The target is a DUF2750 domain-containing protein from Erythrobacter. Its binding site centers on a beta strand whose backbone is available for pairing, flanked by loops and part of a helix.

Target sequence: MSWSLSKHEEEALLAAAGHLRYEYFVKKTCDEERLFSLWGDGWVLATDTAGNPLVPVWPHSAFAERCAVEAWKDCTPREIPVLDWLRSWTPELVTEGQSVAVFPISGDLGVLVDPQRLAVDLRAELAKY

The starting binder is a 77-residue minibinder: MSFASVIRELHAAFAEIADENGLGVQILARGKSDDDDSSRSSRGRVYIFYVRFYRRDDDDDDDDDPLFVIIIYIYYR

Predicted complex (target, then binder):
């Protein structure tokens, strides 16, 4: 049974600083063994202001759905198993020179992190189980 | 050509034009058409790039809404 998101928890996370959302993302992704991005006939991408390509990721589909607006209207959350992220996505992101935007919300892309650093943090968290 | 490479090239081209007008650029991208599951493959056939232009000056306005948006469709076979 996947982790249920309470209204109070959702509101607290939407108000939280990006660093806190990053910490939450790492814990919940490892607890649930999956993370989410948006799919619209292909995975979505964004840039930061310097033009670096970013893959957005979320710990729960509800937060990805909140970002499915405007350019990403009609995109849907799609789950990525954490082991697929580590074994398949991470090497490809490194090869392509892409970074990860962790837990973006309206007006805030969240922590922008190299895929290798995110993988280190995820593996460290997974080692606790 | 990878999806990330296309978005980098588009950003670079529009960023030069935007800079001449005091604007910043952000690009958001998604696929548009049928398709299979795919993974990170760019078998999407059509990609839509939303080129968002916004004021760069960072005054008191915390609004990050764009001033205007150009939409570009790129078709693959």
């Amino acid at each position: 049974m996947s982790w249920s998101l309470s209204k109070h928890e959702e509101e607290a996370l939407l108000a939280a600083a990006g660093h806190l959302r990053y910490e939450y993302f790492v814990k919940k992704t490892c607890d649930e063994e999956r993370l989410f991005s948006l799919w619209g006939d292909g995975w979505v991408l964004a840039t930061d202001t310097a033009g670096n390509p970013l893959v957005p990721v979320w710990p729960h589909s509800a937060f990805a759905e909140r970002c499915a607006v405007e350019a990403w209207k009609d995109c849907t959350p799609r789950e990525i198993p954490v082991l697929d992220w580590l074994r398949s996505w991470t090497p490809e992101l490194v090869t392509e020179g892409q970074s990860v935007a962790v837990f973006p919300i309206s007006g805030d892309l969240g922590v922008l992190v190299d895929p290798q650093r995110l993988a280190v943090d995820l593996r460290a968290e997974l080692a606790k189980y | 050509m990878s999806f990330a490479s296309v978005i980098r090239e588009l950003h670079a081209a529009f960023a030069e034009i935007a800079d001449e007008n005091g604007l910043g650029v952000q690009i958001l991208a998604r696929g548009k058409s049928d398709d299979d599951d795919s993974s990170r493959s760019s078998r999407g056939r059509v990609y839509i790039f939303y080129v968002r232009f916004y004021r760069r000056d960072d005054d008191d306005d915390d609004d990050d809404d764009p001033l205007f948006v150009i939409i570009i469709y790129i078709y693959y076979r």

The binder's first strand runs alongside the target's, with backbone hydrogen bonds from binder I27 and A29 to target T47 and L45. Its helix lies next to this pairing and rests I7 against target L45, A46, T47 and P53. All structures and binding effects described here come from computation, not from measurement. Each design is made from the best one so far, called the template, and is compared with it. Substitutions always refer to the binder.

## Design 1: A29L

A29L, in the binder's first strand, is predicted to leave binding about the same. Position 29 hydrogen bonds to target L45 and W72 through its backbone, which leucine does just as alanine did. The larger side chain adds a contact with target L45, but binder F3 loses its own contact there, and binder I7 loses touch with target A46 and T47. The gain and the losses may simply cancel. The starting binder remains the template.

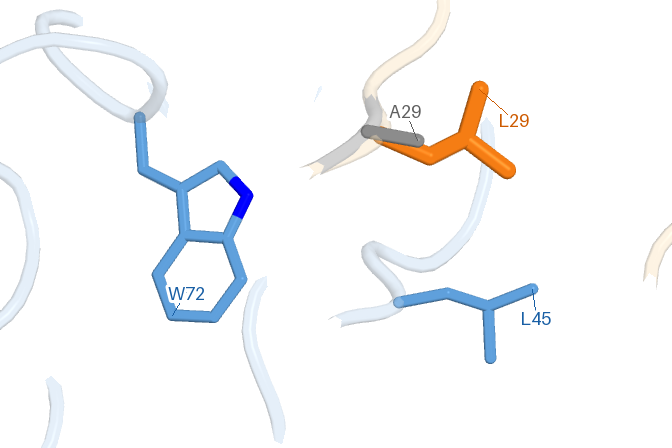
A29L beside target L45 and W72, with the old side chain in gray, the new one in orange and target residues in blue. The close-ups each come from a single predicted structure, whose polar contacts are dashed; a bond that most other predictions lack is treated as absent in the text.

## Design 2: R40K

R40K makes no appreciable difference to predicted binding. It exchanges one positive side chain for another in a binder loop, and neither has a steady contact with the target. A few helix contacts shuffle elsewhere, to no net effect, and the substitution is not kept.

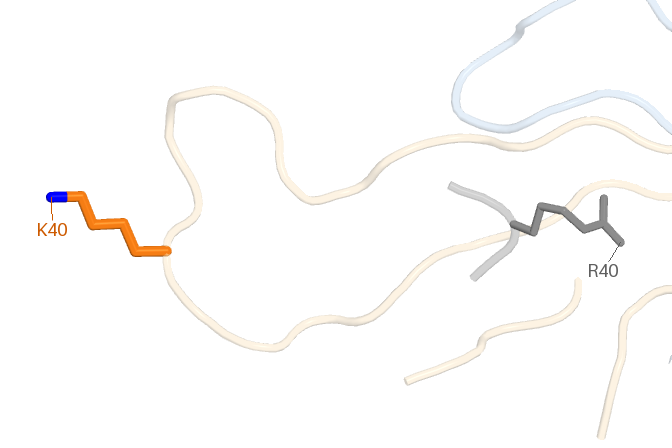
R40K, with the old binder laid onto the new pose and no target residue near enough to draw.

## Design 3: L28N

L28N is predicted to weaken binding. In the template, this first-strand leucine nestles among target A46, A71 and W72. With asparagine, the binder cannot be placed reliably, so there are no new contacts to inspect. Asparagine is close to leucine in size, but its amide needs hydrogen-bond partners, and a patch of two alanines and a tryptophan probably offers too few. The template keeps L28.

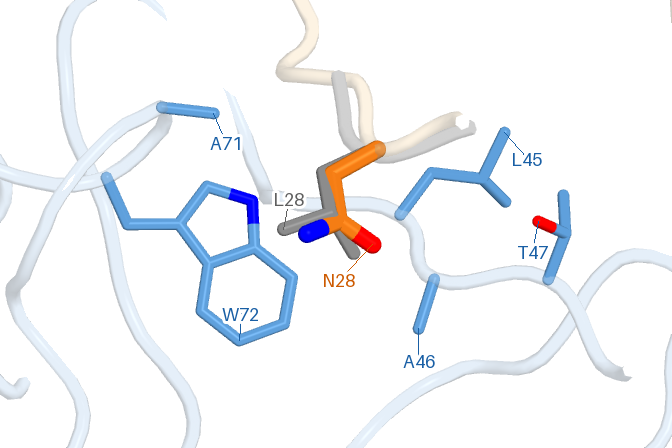
L28N among target L45, A46, T47, A71 and W72.

## Design 4: R30A

R30A is predicted to strengthen binding greatly, and this design becomes the template. The arginine, also in the first strand, lay against target C75 and hydrogen bonded to the backbone of target K73. Alanine only grazes target V44, A71, W72 and C75.

The gains appear around it. Binder K32 takes over the bond to K73, binder G31 pairs with the backbone of target D41, and binder R45 forms a salt bridge with that same aspartate, although binder R8, Q26 and L28 give up some contact. A small side chain may let this end of the strand settle better, at least with the neighbors it has here.

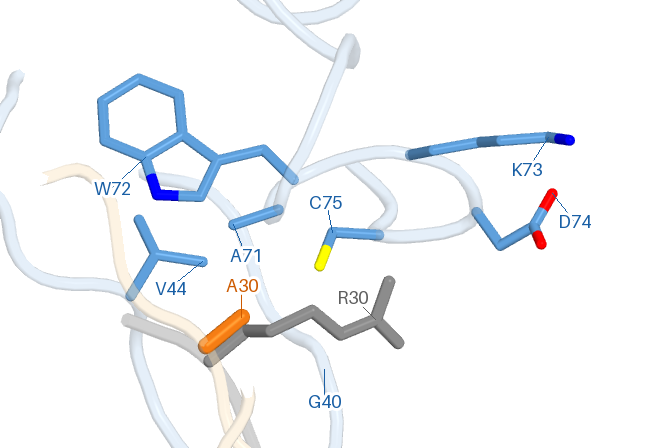
R30A with nearby target residues, including V44, A71, W72, K73 and C75.

## Design 5: I7M+S33T

Predicted binding weakens sharply with I7M+S33T, and the template stays as it is. In the helix, methionine still meets target L45, A46 and T47 but misses P53, while binder F3 and H11 lose contact with target L45 and T47, respectively. In the first strand, threonine turns a faint contact with target D41 into a hydrogen bond. A long, flexible methionine may seat the helix less well than a compact, branched isoleucine, though the pair does not isolate that effect.

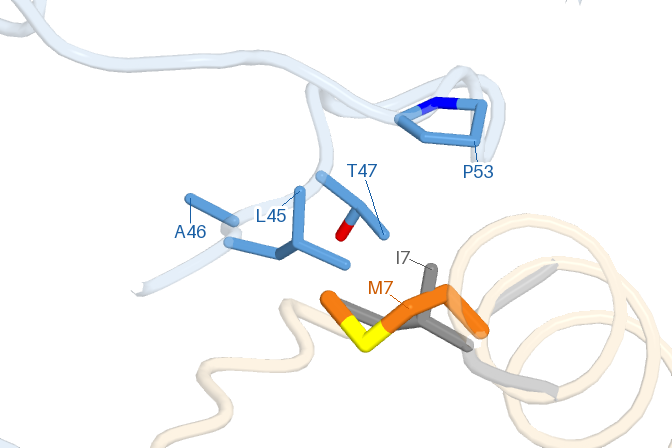
I7M against target L45, A46, T47 and P53.

## Design 6: R8F+V25A+R52L

R8F+V25A+R52L is expected to weaken binding severely and is set aside. No dependable complex emerges, so only the old contacts offer clues. Binder R8, in the helix, lay against target P53 and hydrogen bonded to the backbone of G97. Binder R52, in the second strand, formed a salt bridge with target E70. Neither hydrophobic replacement can supply those polar interactions. Binder V25, in the first strand, only brushed target T47, D48 and T49, but any of the three substitutions could contribute.

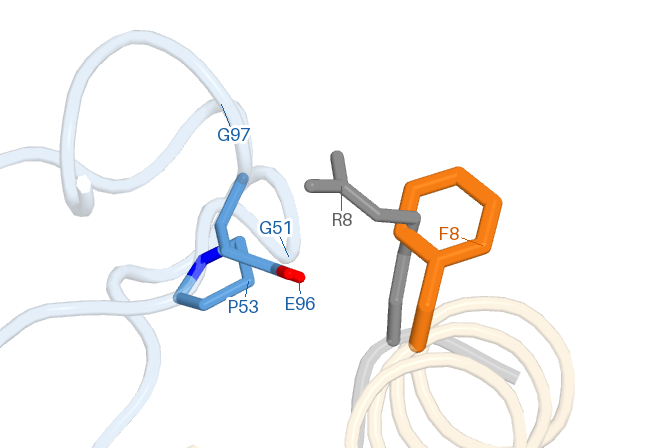
R8F laid onto the earlier design's pose, near target G51, P53, E96 and G97.

## Design 7: G31Q+Y50H

Together, G31Q+Y50H are predicted to strengthen binding, and both enter the template. In the first strand, glutamine retains glycine's backbone bond with target D41, and adds a contact with G42 and a hydrogen bond to the backbone of W43. An amide side chain is a natural partner for the exposed backbone of a loop.

In the second strand, histidine sits against target E70 and A71 as tyrosine did. Binder L28 and I48 gain contacts in that region, while the salt bridge from binder R45 is lost. The glutamine offers the more visible explanation, but the credit belongs to the pair.

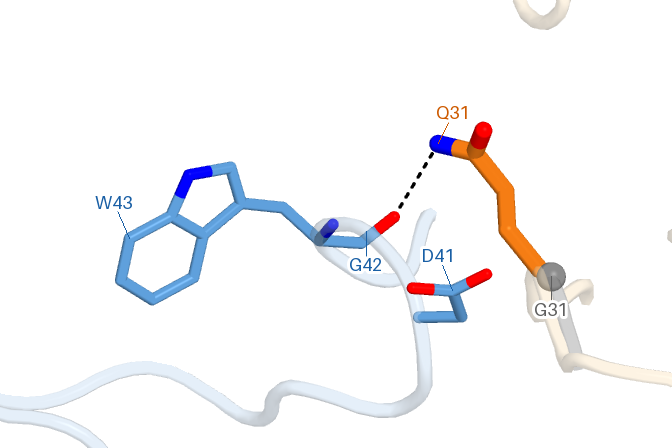
G31Q beside target D41, G42 and W43.

## Design 8: Q31E+H50N+D64G

With Q31E+H50N+D64G, binding is predicted to weaken greatly, and the binder's position becomes uncertain. Glutamate lacks the hydrogen-bond donor of glutamine's side chain and would bring a negative charge near target D41. Asparagine offers target E70 and A71 less surface than histidine, and glycine removes a loop aspartate that hydrogen bonded to target S106 and the backbone of G107. Each is a plausible cost, and none is carried forward.

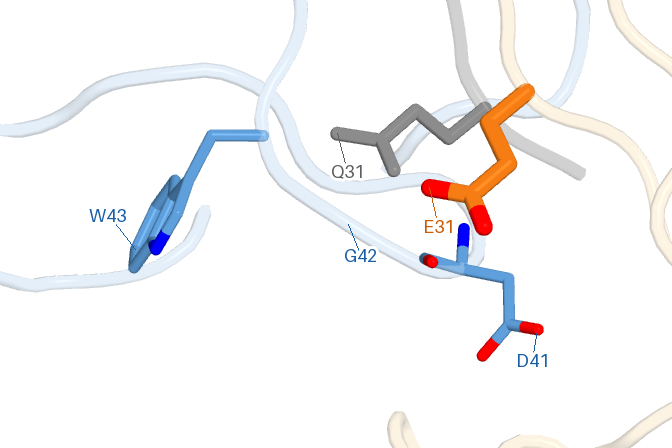
Q31E laid onto the earlier design's pose, with target D41, G42 and W43.

## Design 9: V25Q

V25Q on its own is predicted to weaken binding markedly, so valine stays. Its light contact with target T47, D48 and T49 does not explain so large an effect, and the glutamine design gives no trustworthy arrangement to examine. Valine favors beta strands, so one possibility is that it supports the binder's own fold just ahead of the paired segment.

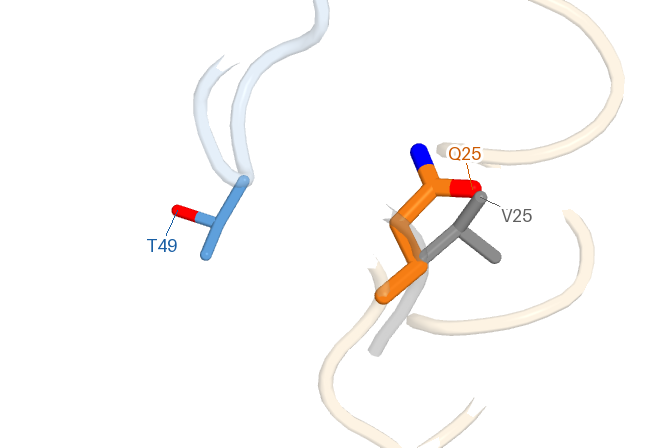
V25Q laid onto the earlier design's pose, near target T49.

## Design 10: V25H+L28Y+H50N

The prediction for V25H+L28Y+H50N is much weaker binding, again without a well-defined complex. In the template, binder L28 touches target E70 and W72, and binder H50 touches E70 and A71. A bulkier tyrosine might crowd this patch while a smaller asparagine covers less of it. The design also gives up binder V25, already seen to be sensitive, so the cause cannot be narrowed down. The template is unchanged.

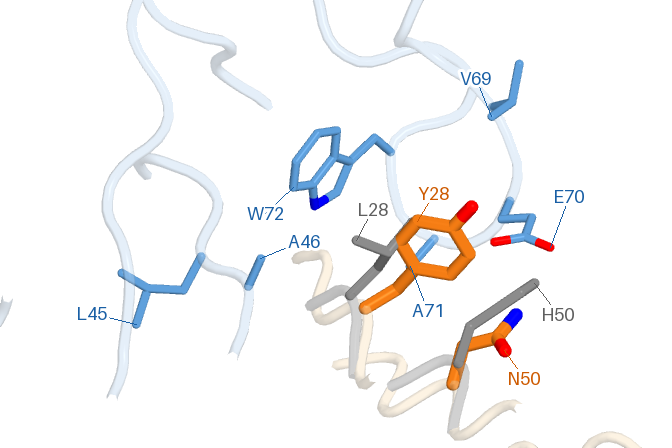
L28Y and H50N laid onto the earlier design's pose, with target residues including A46, E70, A71 and W72.

## Design 11: I7L+D36E+D64G

I7L+D36E+D64G is predicted to weaken binding substantially and is not adopted. The binder shifts on the target. Leucine at position 7 holds only target P53, losing L45, A46 and T47, and binder H11 and Q31 lose hydrogen bonds to the target backbone. In the binder's loops, E36 makes slight new contact with target W39 and R78, while G64 loses the aspartate's links to target S106 and G107.

Leucine and isoleucine differ only in where they branch, which suggests that shape matters at position 7. However, D64G could also account for the loss.

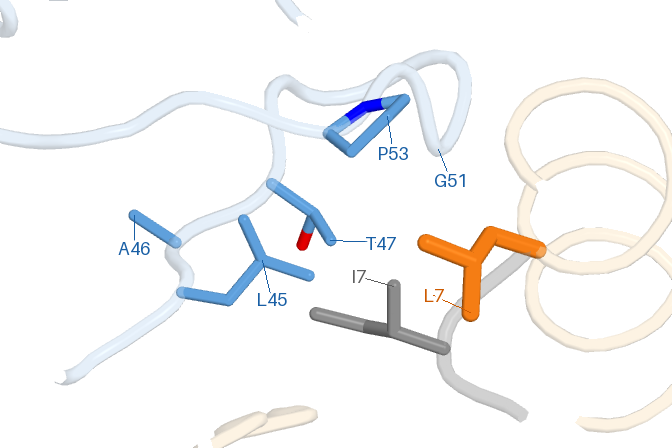
I7L with target L45, A46, T47, G51 and P53.

## Design 12: G24L+Q26I+A29G

Binding is predicted to strengthen with G24L+Q26I+A29G, which becomes the template. All three lie in the first strand. Glycine 24 had no steady contact, and glutamine 26 only skimmed target T47 and L109. Now binder L24 and I26 both rest against target T49, and I26 also meets target L109. Glycine at position 29 preserves the backbone bonds to target L45 and W72.

In the helix, binder F3 gains a contact with target V44, and binder H11 bonds to the backbone of target D48. Added hydrophobic contact around T49 and L109 is a reasonable explanation, though no substitution is tested alone.

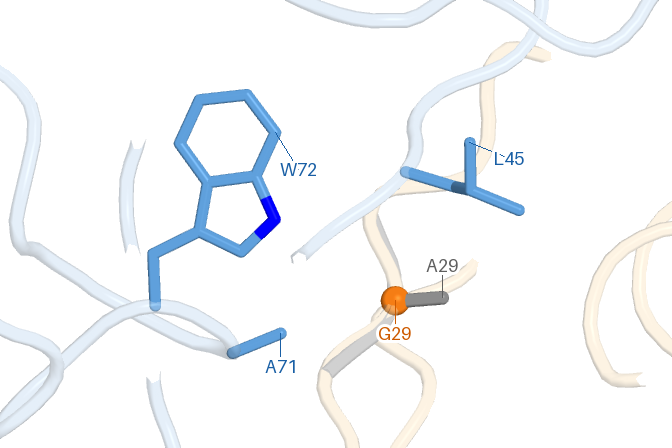
A29G beside target L45, A71 and W72.

## Design 13: D65E

D65E leaves predicted binding essentially unchanged. Neither aspartate nor the slightly longer glutamate makes lasting contact with the target from this binder loop, and the charge is the same. The template retains D65.

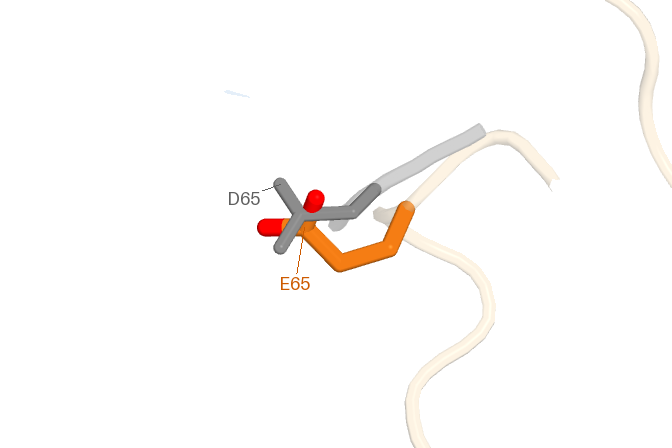
D65E, with no target residue close enough to draw.

## Design 14: V25S+Q31N

V25S+Q31N is predicted to weaken binding by a wide margin and is dropped. The binder has no reliable placement. Asparagine keeps glutamine's amide but is one carbon shorter, so it may fall short of target G42 and W43. Serine removes the branched, hydrophobic valine near target T49, and given the result for V25Q, that change might be enough by itself.

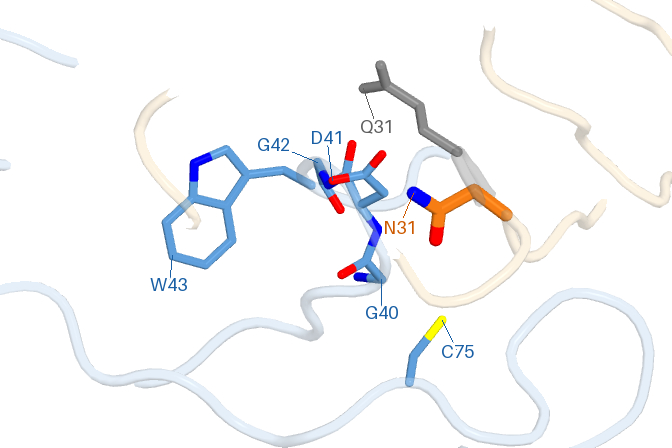
Q31N laid onto the earlier design's pose, near target G40, D41, G42, W43 and C75.

## Design 15: I27V+S33E+I72V

Predicted binding holds about level with I27V+S33E+I72V, so the template stands. Position 27 bonds to target T47 through its backbone, and valine, another strand-favoring residue, keeps those bonds. Glutamate 33 trades serine's hydrogen bond to target D41 for a contact that brings two negative charges close together, with no evident net penalty in this combination. Position 72, in the binder's third strand, has no steady target contact before or after.

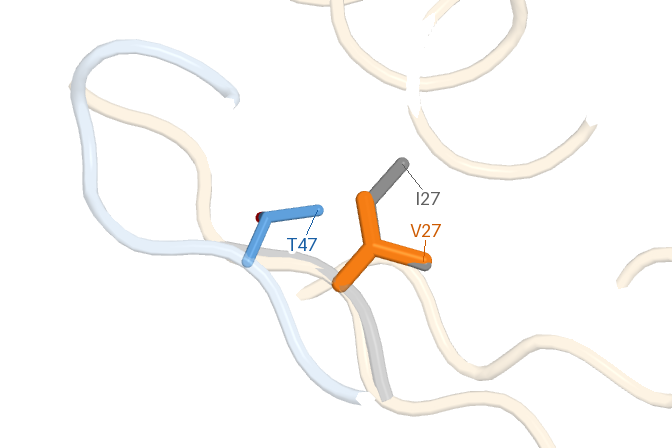
I27V opposite target T47.

## Design 16: I27V+A30R

I27V+A30R has little effect on predicted binding and is not carried forward. Valine again keeps the bonds to target T47. Where alanine made only light contact, the restored arginine lies against target A71, W72 and C75 and bonds to the backbone of K73. Meanwhile, binder Q31 loses its contacts with target G42 and W43, and binder I26 loses target L109.

These changes may offset each other. Removing this arginine gave a large predicted gain in design 4, so its effect appears to depend on the surrounding sequence.

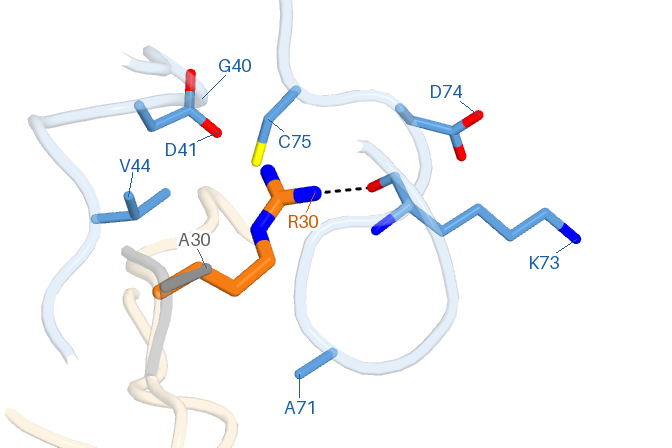
A30R with target residues including D41, V44, A71, K73 and C75.

## Design 17: V25P+H50M+R52Y

V25P+H50M+R52Y is predicted to weaken binding drastically, leaving the template in place. No credible complex is obtained. Proline lacks a backbone NH and may distort the first strand where valine sat near target T49. In the second strand, methionine replaces the histidine ring that faced target E70 and A71, and tyrosine cannot reproduce arginine's salt bridge with E70. Their separate effects are unknown.

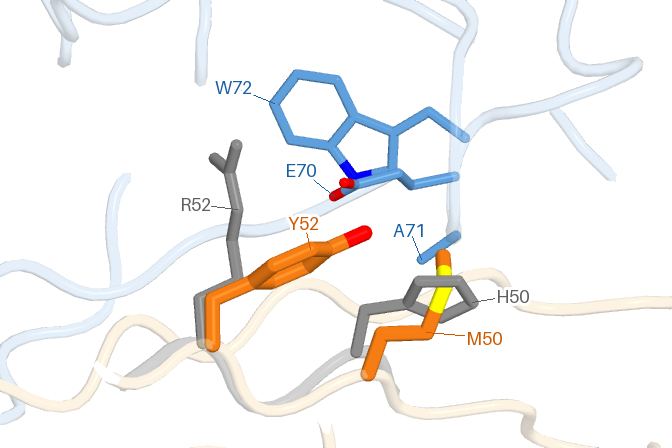
R52Y and H50M laid onto the earlier design's pose, beside target E70, A71 and W72.

## The resulting binder

The best overall is design 12, which carries G24L+Q26I+A29G+R30A+G31Q+Y50H. It is predicted to bind far more strongly than the starting binder, and its interface is modelled with confidence.

Final sequence: MSFASVIRELHAAFAEIADENGLLVIILGAQKSDDDDSSRSSRGRVYIFHVRFYRRDDDDDDDDDPLFVIIIYIYYR

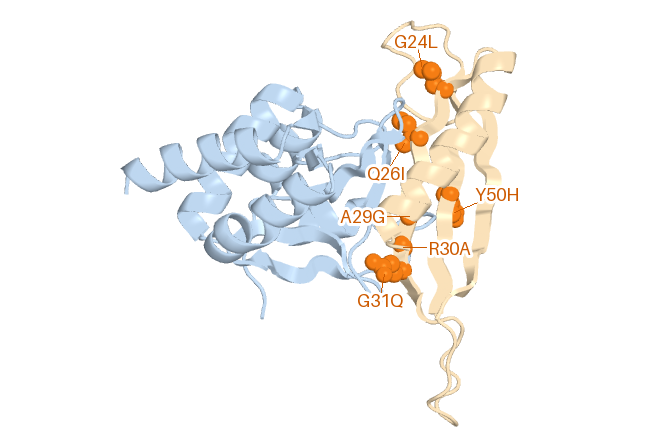
The final complex, with the target in pale blue, the binder in pale orange and side chains that differ from the start as orange spheres.

## What this target wants

The predictions favor a binder strand that pairs with target T47, L45 and D41 through positions 27, 29 and 31. The first two work through their backbones and tolerate some side-chain variety. Around them, the favored binder has hydrophobic residues at 24 and 26 for target T49 and L109, leucine at 28 for target A46 and W72, and glutamine at 31 for the target loop at G42 and W43. Alanine at 30 gives the only gain traced to a single substitution, though its advantage seems to depend on context.

On one side of the strand, binder F3 and I7 cover the hydrophobic surface around target L45, while binder R8 and H11 hydrogen bond to the target backbone. On the other, the binder's H50 ring and positively charged R52 face target E70.

The predictions argue most directly against a polar amide in place of binder L28 or V25, and every design that replaces V25 fares much worse, despite how little it touches the target. With less certainty, because these changes come only in combinations, they also disfavor replacing binder I7, R8, Q31, H50, R52 or D64.